The target is a cytoplasmic protein from Sebaldella, possibly just one domain of it.

Target sequence: MNEIMYHEEKDYTIKAKGKNEEEVIGKIFTILKKTVTSDIEGIVIKLEPVNVYEISKKTEEYTETFLWFFMPRKKQEIEIELKIVVSVKYVKI

The site combines a strand, from Asp11 to Lys17, with a helical face bearing Lys27, Ile31, Lys34, Thr35, Ser38 and Asp39. The binder is a 114-residue nanobody, numbered sequentially along its chain.

Starting sequence: QVQLQESGGGLVQAGGSLRLSCAASGSISYNAQVGWYRQAPGKQREFVAISEGDVVGTAGSVKGRFTISRDNAKNTVYLQMNSLEPEDTAVYYCNVKTRSGDYWGQGTQVTVSA

The two are predicted to dock like this:
């Protein structure tokens, strides 16, 4: 019998923007899953984030104006960058 | 159907910079996943960078040194590579994933001398 499952530990740095932290972190982990699947030549059996580090978090406020009349509205944009260490188990095909 | 052609590779000294370009034969949707991968002789293909919408990701080994960008008006994806090291020597491949398919370029050689 031959073992056909491989195990790798990889790290990724992913940055995203959004209106709030929940949205931004959700985008990051959605893309992480896609990125790992593209990076691994095989069928991913288990993907486990083992460490998550916040590299940066930036909050920017800006004023949005629709008309010459100056009807300003404050808007917020949050940018988060994470380093994510992932343990991946997969089968080569 | 999308065809991709990489360019900008070459020989560079350690510490130097290169900018890779990937020209697409058709428009690249904002939501399409674009990326860069590399393969050195005797090694498996390695993820370098990805962009999808407003999300950008890089492999830990190139963080802070490599930047992916795209110009949708020119249907071109870029990889700016700074502070190059001999370990970055590889063939670099552009990748675009759309709902209609997964497209790869032929690759461009990057060689970093000590």

At the start, the binder's CDR2 runs along the target strand, while its framework residues Tyr37 and Phe47 meet the helix. All structures and binding effects here are computed, not measured in a laboratory. Each design is compared with the parent sequence, the best one so far.

## Design 1: D54E

The binder's Asp54, in CDR2, forms a salt bridge with target Lys27. Lengthening it to glutamate is predicted to diminish binding. Glu54 only grazes target Lys15 through Lys17 and Lys27, so the extra methylene probably misplaces the charge.

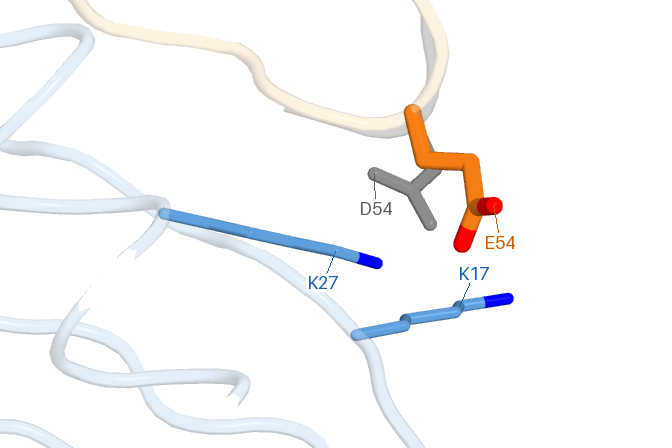
D54E near target Lys17 and Lys27, with the old side chain gray, the new one orange and target residues blue. Here and below, any dashes link polar atoms that lie close in one sampled model; the text goes by what most predictions agree on, which may be fewer bonds.

## Design 2: E52D

Glu52 in CDR2 lies against target Ile31 and pairs with Lys34. With aspartate here, the modelled interaction is essentially unchanged. The shorter acid loses the salt bridge and just brushes Ile31, suggesting that this charge pair contributes little.

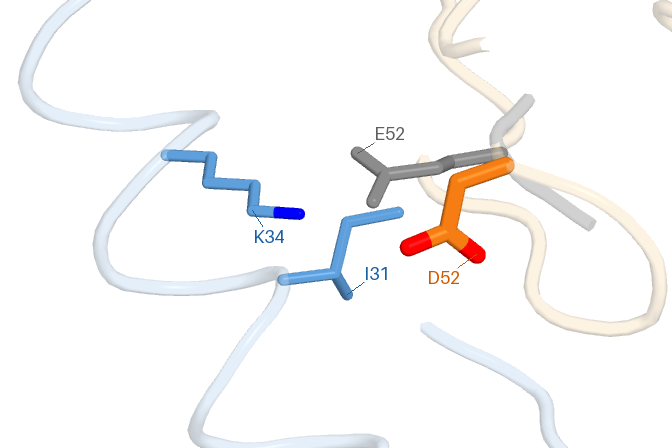
E52D beside target Ile31 and Lys34.

## Design 3: G57A

Gly57 in CDR2 makes only faint contact with target Thr13 and Ile14. The swap to alanine is predicted to boost binding. The new methyl rests on Ile14, likely filling a small hydrophobic gap, and G57A enters the parent sequence.

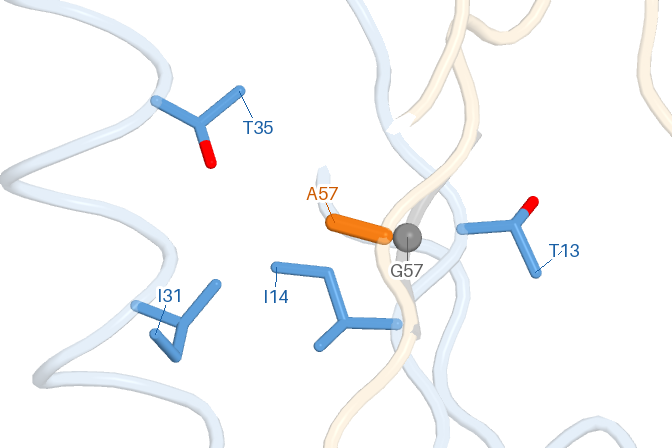
G57A with target Thr13, Ile14, Ile31 and Thr35.

## Design 4: D54L+V55S

The binder's Asp54 touches target Lys17 and bridges to Lys27, while Val55 nestles among Ala16, Lys27 and Ile31. The calculation disfavors the paired swaps. Leu54 still meets Lys17 but cannot form a salt bridge, and Ser55 retains only Ile31. Lost charge pairing, lost nonpolar contact or both could be responsible.

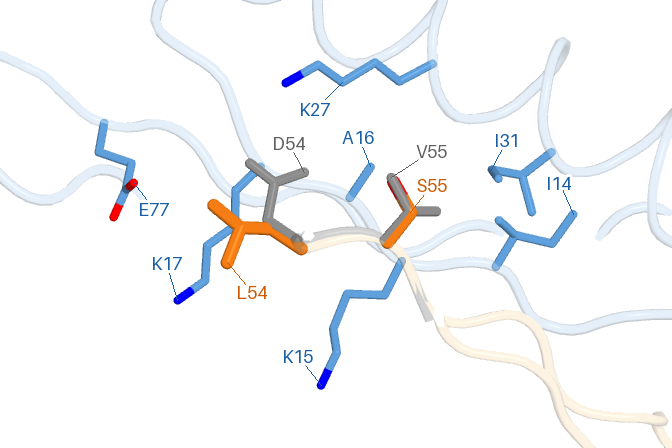
D54L+V55S among target Ala16, Lys17, Lys27 and Ile31.

## Design 5: V55T

This time the binder's Val55, against target Ala16, Lys27 and Ile31, is changed alone. Predicted binding holds steady. Thr55 keeps Ala16 and Ile31, and binder Ile50 settles against Ile31 and Thr35. Threonine's branched, valine-like shape probably explains the tolerance; the parent sequence retains valine.

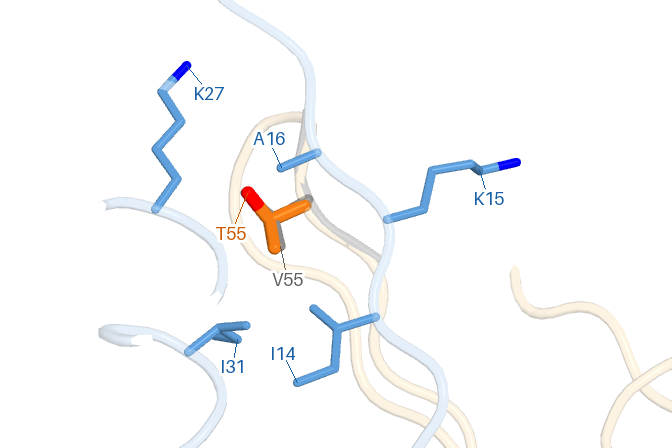
V55T near target Ala16, Lys27 and Ile31.

## Design 6: A57L

Leucine replaces the binder's Ala57, which rests on target Ile14. The modelled interaction gets weaker. Leu57 reaches Tyr12, Ile14, Ile31, Leu32 and Thr35, but binder Tyr37 and Arg45 lose their hold on Ser38. The larger side chain may overfill the space between strand and helix, displacing the framework.

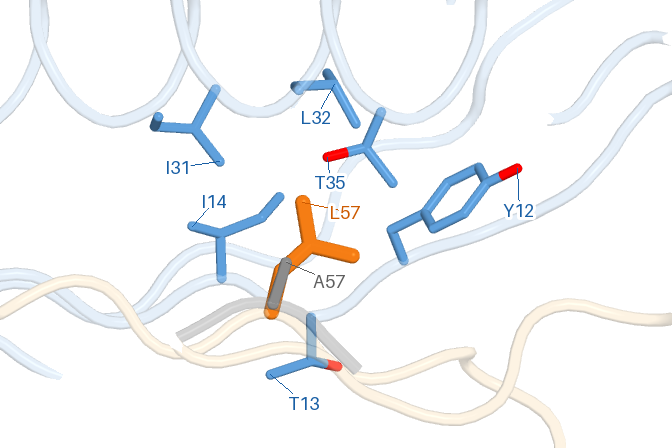
A57L among target Tyr12, Ile14, Ile31, Leu32 and Thr35.

## Design 7: K97Y

Lys97 in CDR3 only skims target Ser38. Tyrosine here is disfavored by the calculation. It finds no lasting target contact, although binder Tyr37 gains a hydrogen bond to Ser38. The contacts do not explain the result.

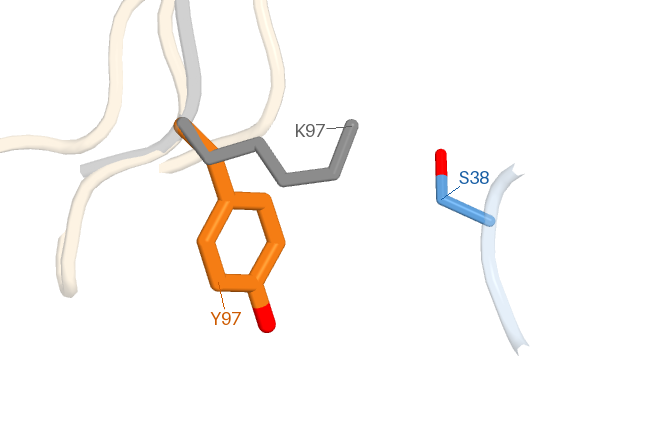
K97Y near target Ser38.

## Design 8: I50V+D54E

In the parent sequence, CDR2's Ile50 lightly touches target Ile31 and Thr35, and Asp54 meets Lys17 and pairs with Lys27. Together, the swaps leave predicted binding about level, and neither is kept. Val50 brushes Thr35, while Glu54 skims the strand without the salt bridge. Trimming a loosely engaged isoleucine may cost little, but the contacts do not show why the lost bridge is tolerated.

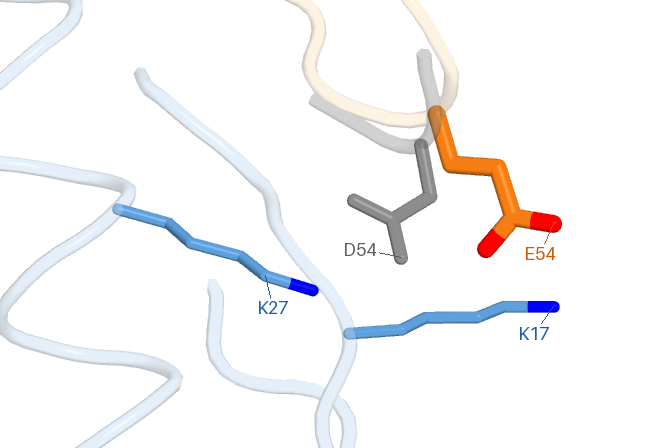
The D54E swap of this pair, with target Lys17 and Lys27.

## Design 9: K97D

The binder's Lys97, marginally in contact with target Ser38, has its charge reversed. This is predicted to diminish binding. Like tyrosine, aspartate makes no stable contact. Both remove a positive charge, which might matter near target Asp39 and Glu41, though no contact demonstrates this.

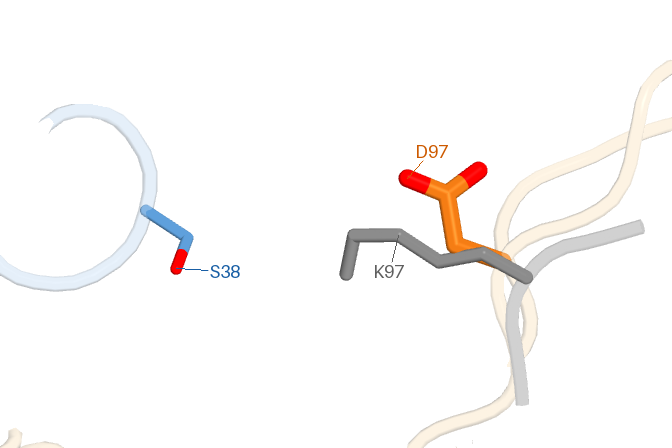
K97D near target Ser38.

## Design 10: D54W

Tryptophan takes the place of binder Asp54, which contacts target Lys17 and forms the Lys27 salt bridge. The modelled interaction weakens. Trp54 merely glances off Lys15, Ala16 and Lys17, so the ring apparently gives up a charge pair without finding a pocket.

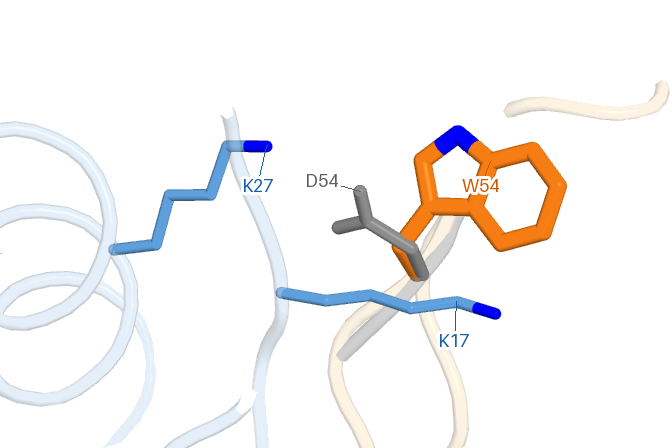
D54W beside target Lys17 and Lys27.

## Design 11: I28L

Ile28 in CDR1 has no persistent contact with the target. The calculation is indifferent to leucine here. Leu28 also stays clear of the interface, which probably explains the result, and the parent sequence stands.

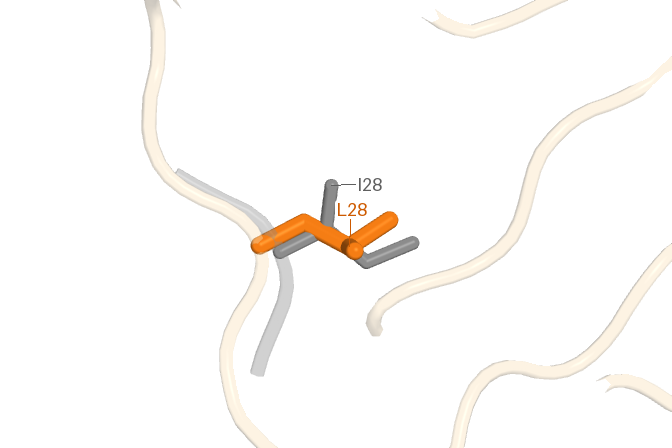
I28L, with no target residue close enough to be drawn.

## Design 12: D54E+T58V

Binder Asp54 meets target Lys17 and Lys27, while Thr58 in CDR2 forms a backbone hydrogen bond with Thr13. The combination is predicted to diminish binding. Val58 preserves that bond and adds contact with Thr13, whereas Glu54 again lacks the salt bridge. Either the missing bridge or the lost threonine hydroxyl could contribute.

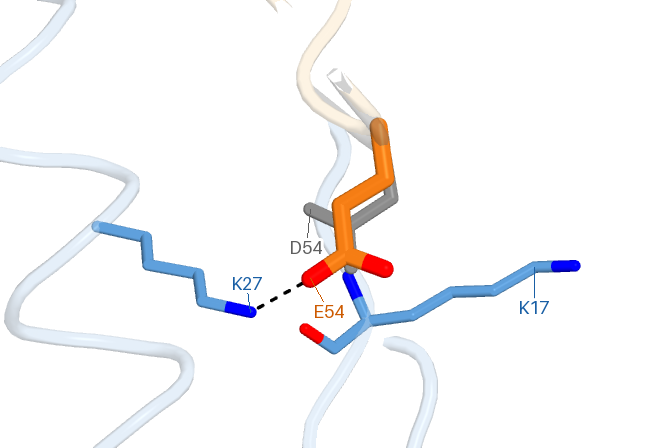
The D54E swap of this pair, near target Lys17 and Lys27.

## Design 13: V56Y+A59V

In CDR2, Val56 bonds backbone to backbone with target Lys15, and Ala59 lightly touches Asp11 and Tyr12. With both swaps, the modelled interaction gets stronger, and both join the parent sequence.

Tyr56 keeps the backbone bond, and Val59 only brushes Asp11, Tyr12 and Asp39. Elsewhere, binder Phe47 gains contact with Ser38, and Ile50 with Ile31 and Lys34. Hydrogen bonds from binder Arg45 and Phe47 disappear, as does Glu52's contact with Ile31. The gain may reflect closer seating on the helix, but neither swap can be credited alone.

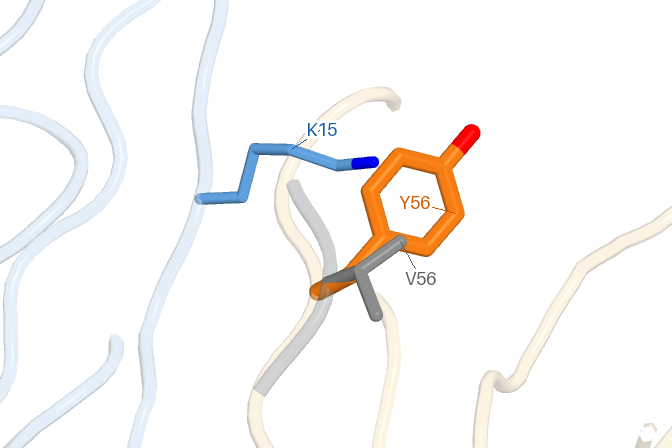
The V56Y swap of this pair, beside target Lys15.

## Design 14: I50V+V59I

Binder Ile50 now presses on target Ile31, Lys34 and Thr35, while Val59 skirts Asp11, Tyr12 and Asp39. The calculation strongly disfavors these swaps. Val50 scarcely reaches the helix, and Ile59 leans on Tyr12. Binder Phe47 loses Ser38 and Ala57 loses Thr35, although some earlier contacts return. Shortening the now well-seated Ile50 may be costly, or Ile59 may shift the fit.

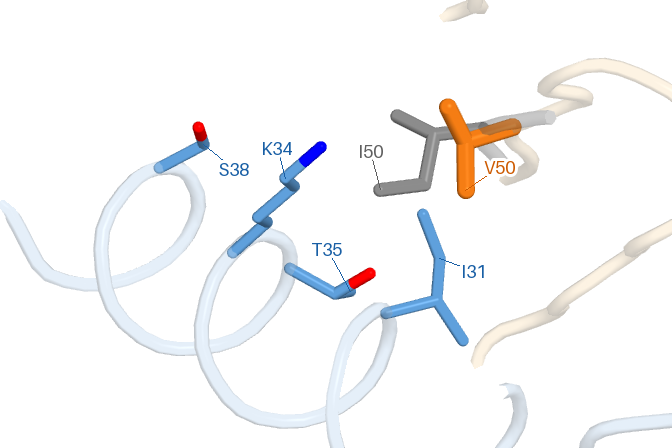
The I50V swap of this pair, facing target Ile31, Lys34, Thr35 and Ser38.

## Design 15: I50R

Arginine replaces binder Ile50 against target Ile31, Lys34 and Thr35. The swap is predicted to diminish binding. Arg50 keeps Ile31 and hydrogen-bonds to Thr35 and Ser38, but binder Phe47, Glu52 and Ala57 each lose a helix contact. A long, positive side chain beside Lys34 probably fits less well than a compact hydrophobic one.

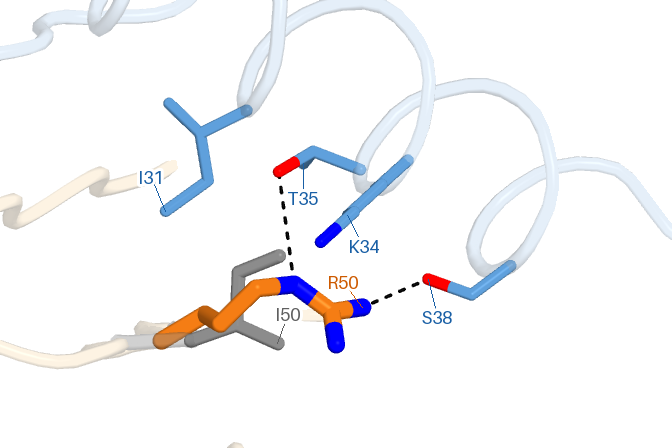
I50R facing target Ile31, Lys34, Thr35 and Ser38.

## Design 16: D54E

Binder Asp54, still paired with target Lys27, becomes glutamate in the updated parent sequence. Predicted binding is about the same, and aspartate stays. Glu54 again grazes the strand without a salt bridge. Since this swap was disfavored in the starting sequence, the bridge's value seems to depend on the surrounding interface.

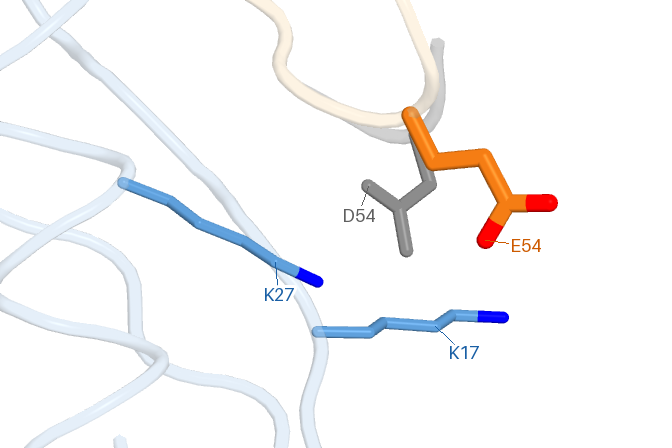
D54E near target Lys17 and Lys27.

## Design 17: Y56L+T58P

Binder Tyr56 and Thr58 make backbone hydrogen bonds with target Lys15 and Thr13, respectively. The modelled interaction gets far weaker with these swaps. No reliable bound arrangement emerges, so new contacts cannot be assigned. Proline lacks a backbone NH and plausibly disrupts the strand pairing, though leucine's share is unresolved.

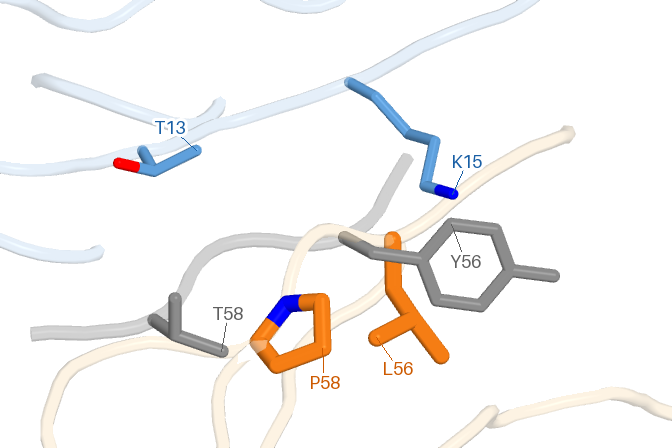
Y56L+T58P with target Thr13 and Lys15.

## What the target wants

The best sequence is design 13, carrying V56Y+G57A+A59V. The calculation favors it far above the start and models its interface with confidence.

Final sequence: QVQLQESGGGLVQAGGSLRLSCAASGSISYNAQVGWYRQAPGKQREFVAISEGDVYATVGSVKGRFTISRDNAKNTVYLQMNSLEPEDTAVYYCNVKTRSGDYWGQGTQVTVSA

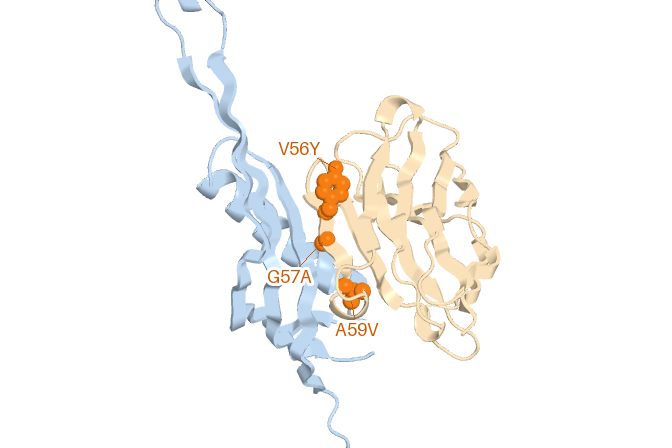
The final complex, with the target pale blue, the binder pale orange and side chains that differ from the start as orange spheres.

The predictions favor a binder whose backbone at positions 56, 58 and 60 pairs with target Lys15, Thr13 and Asp11. They favor a small alanine at 57 against target Ile14, over both glycine and leucine, and Tyr56 together with Val59.

Along the target helix, the preferred model uses hydrophobic Ile50 and branched Val55, where threonine is also tolerated. The binder's aromatic Tyr37 and Phe47 cover the region around Ser38, though neither was varied. Nothing tried improves on Asp54 opposite target Lys27, while binder position 52 accepts either acid.

The predictions argue against arginine at binder position 50, tryptophan at 54, and tyrosine or aspartate in place of Lys97. Most of all, they disfavor I50V+V59I, which loosens contact with the helix, and Y56L+T58P, which likely breaks the strand pairing.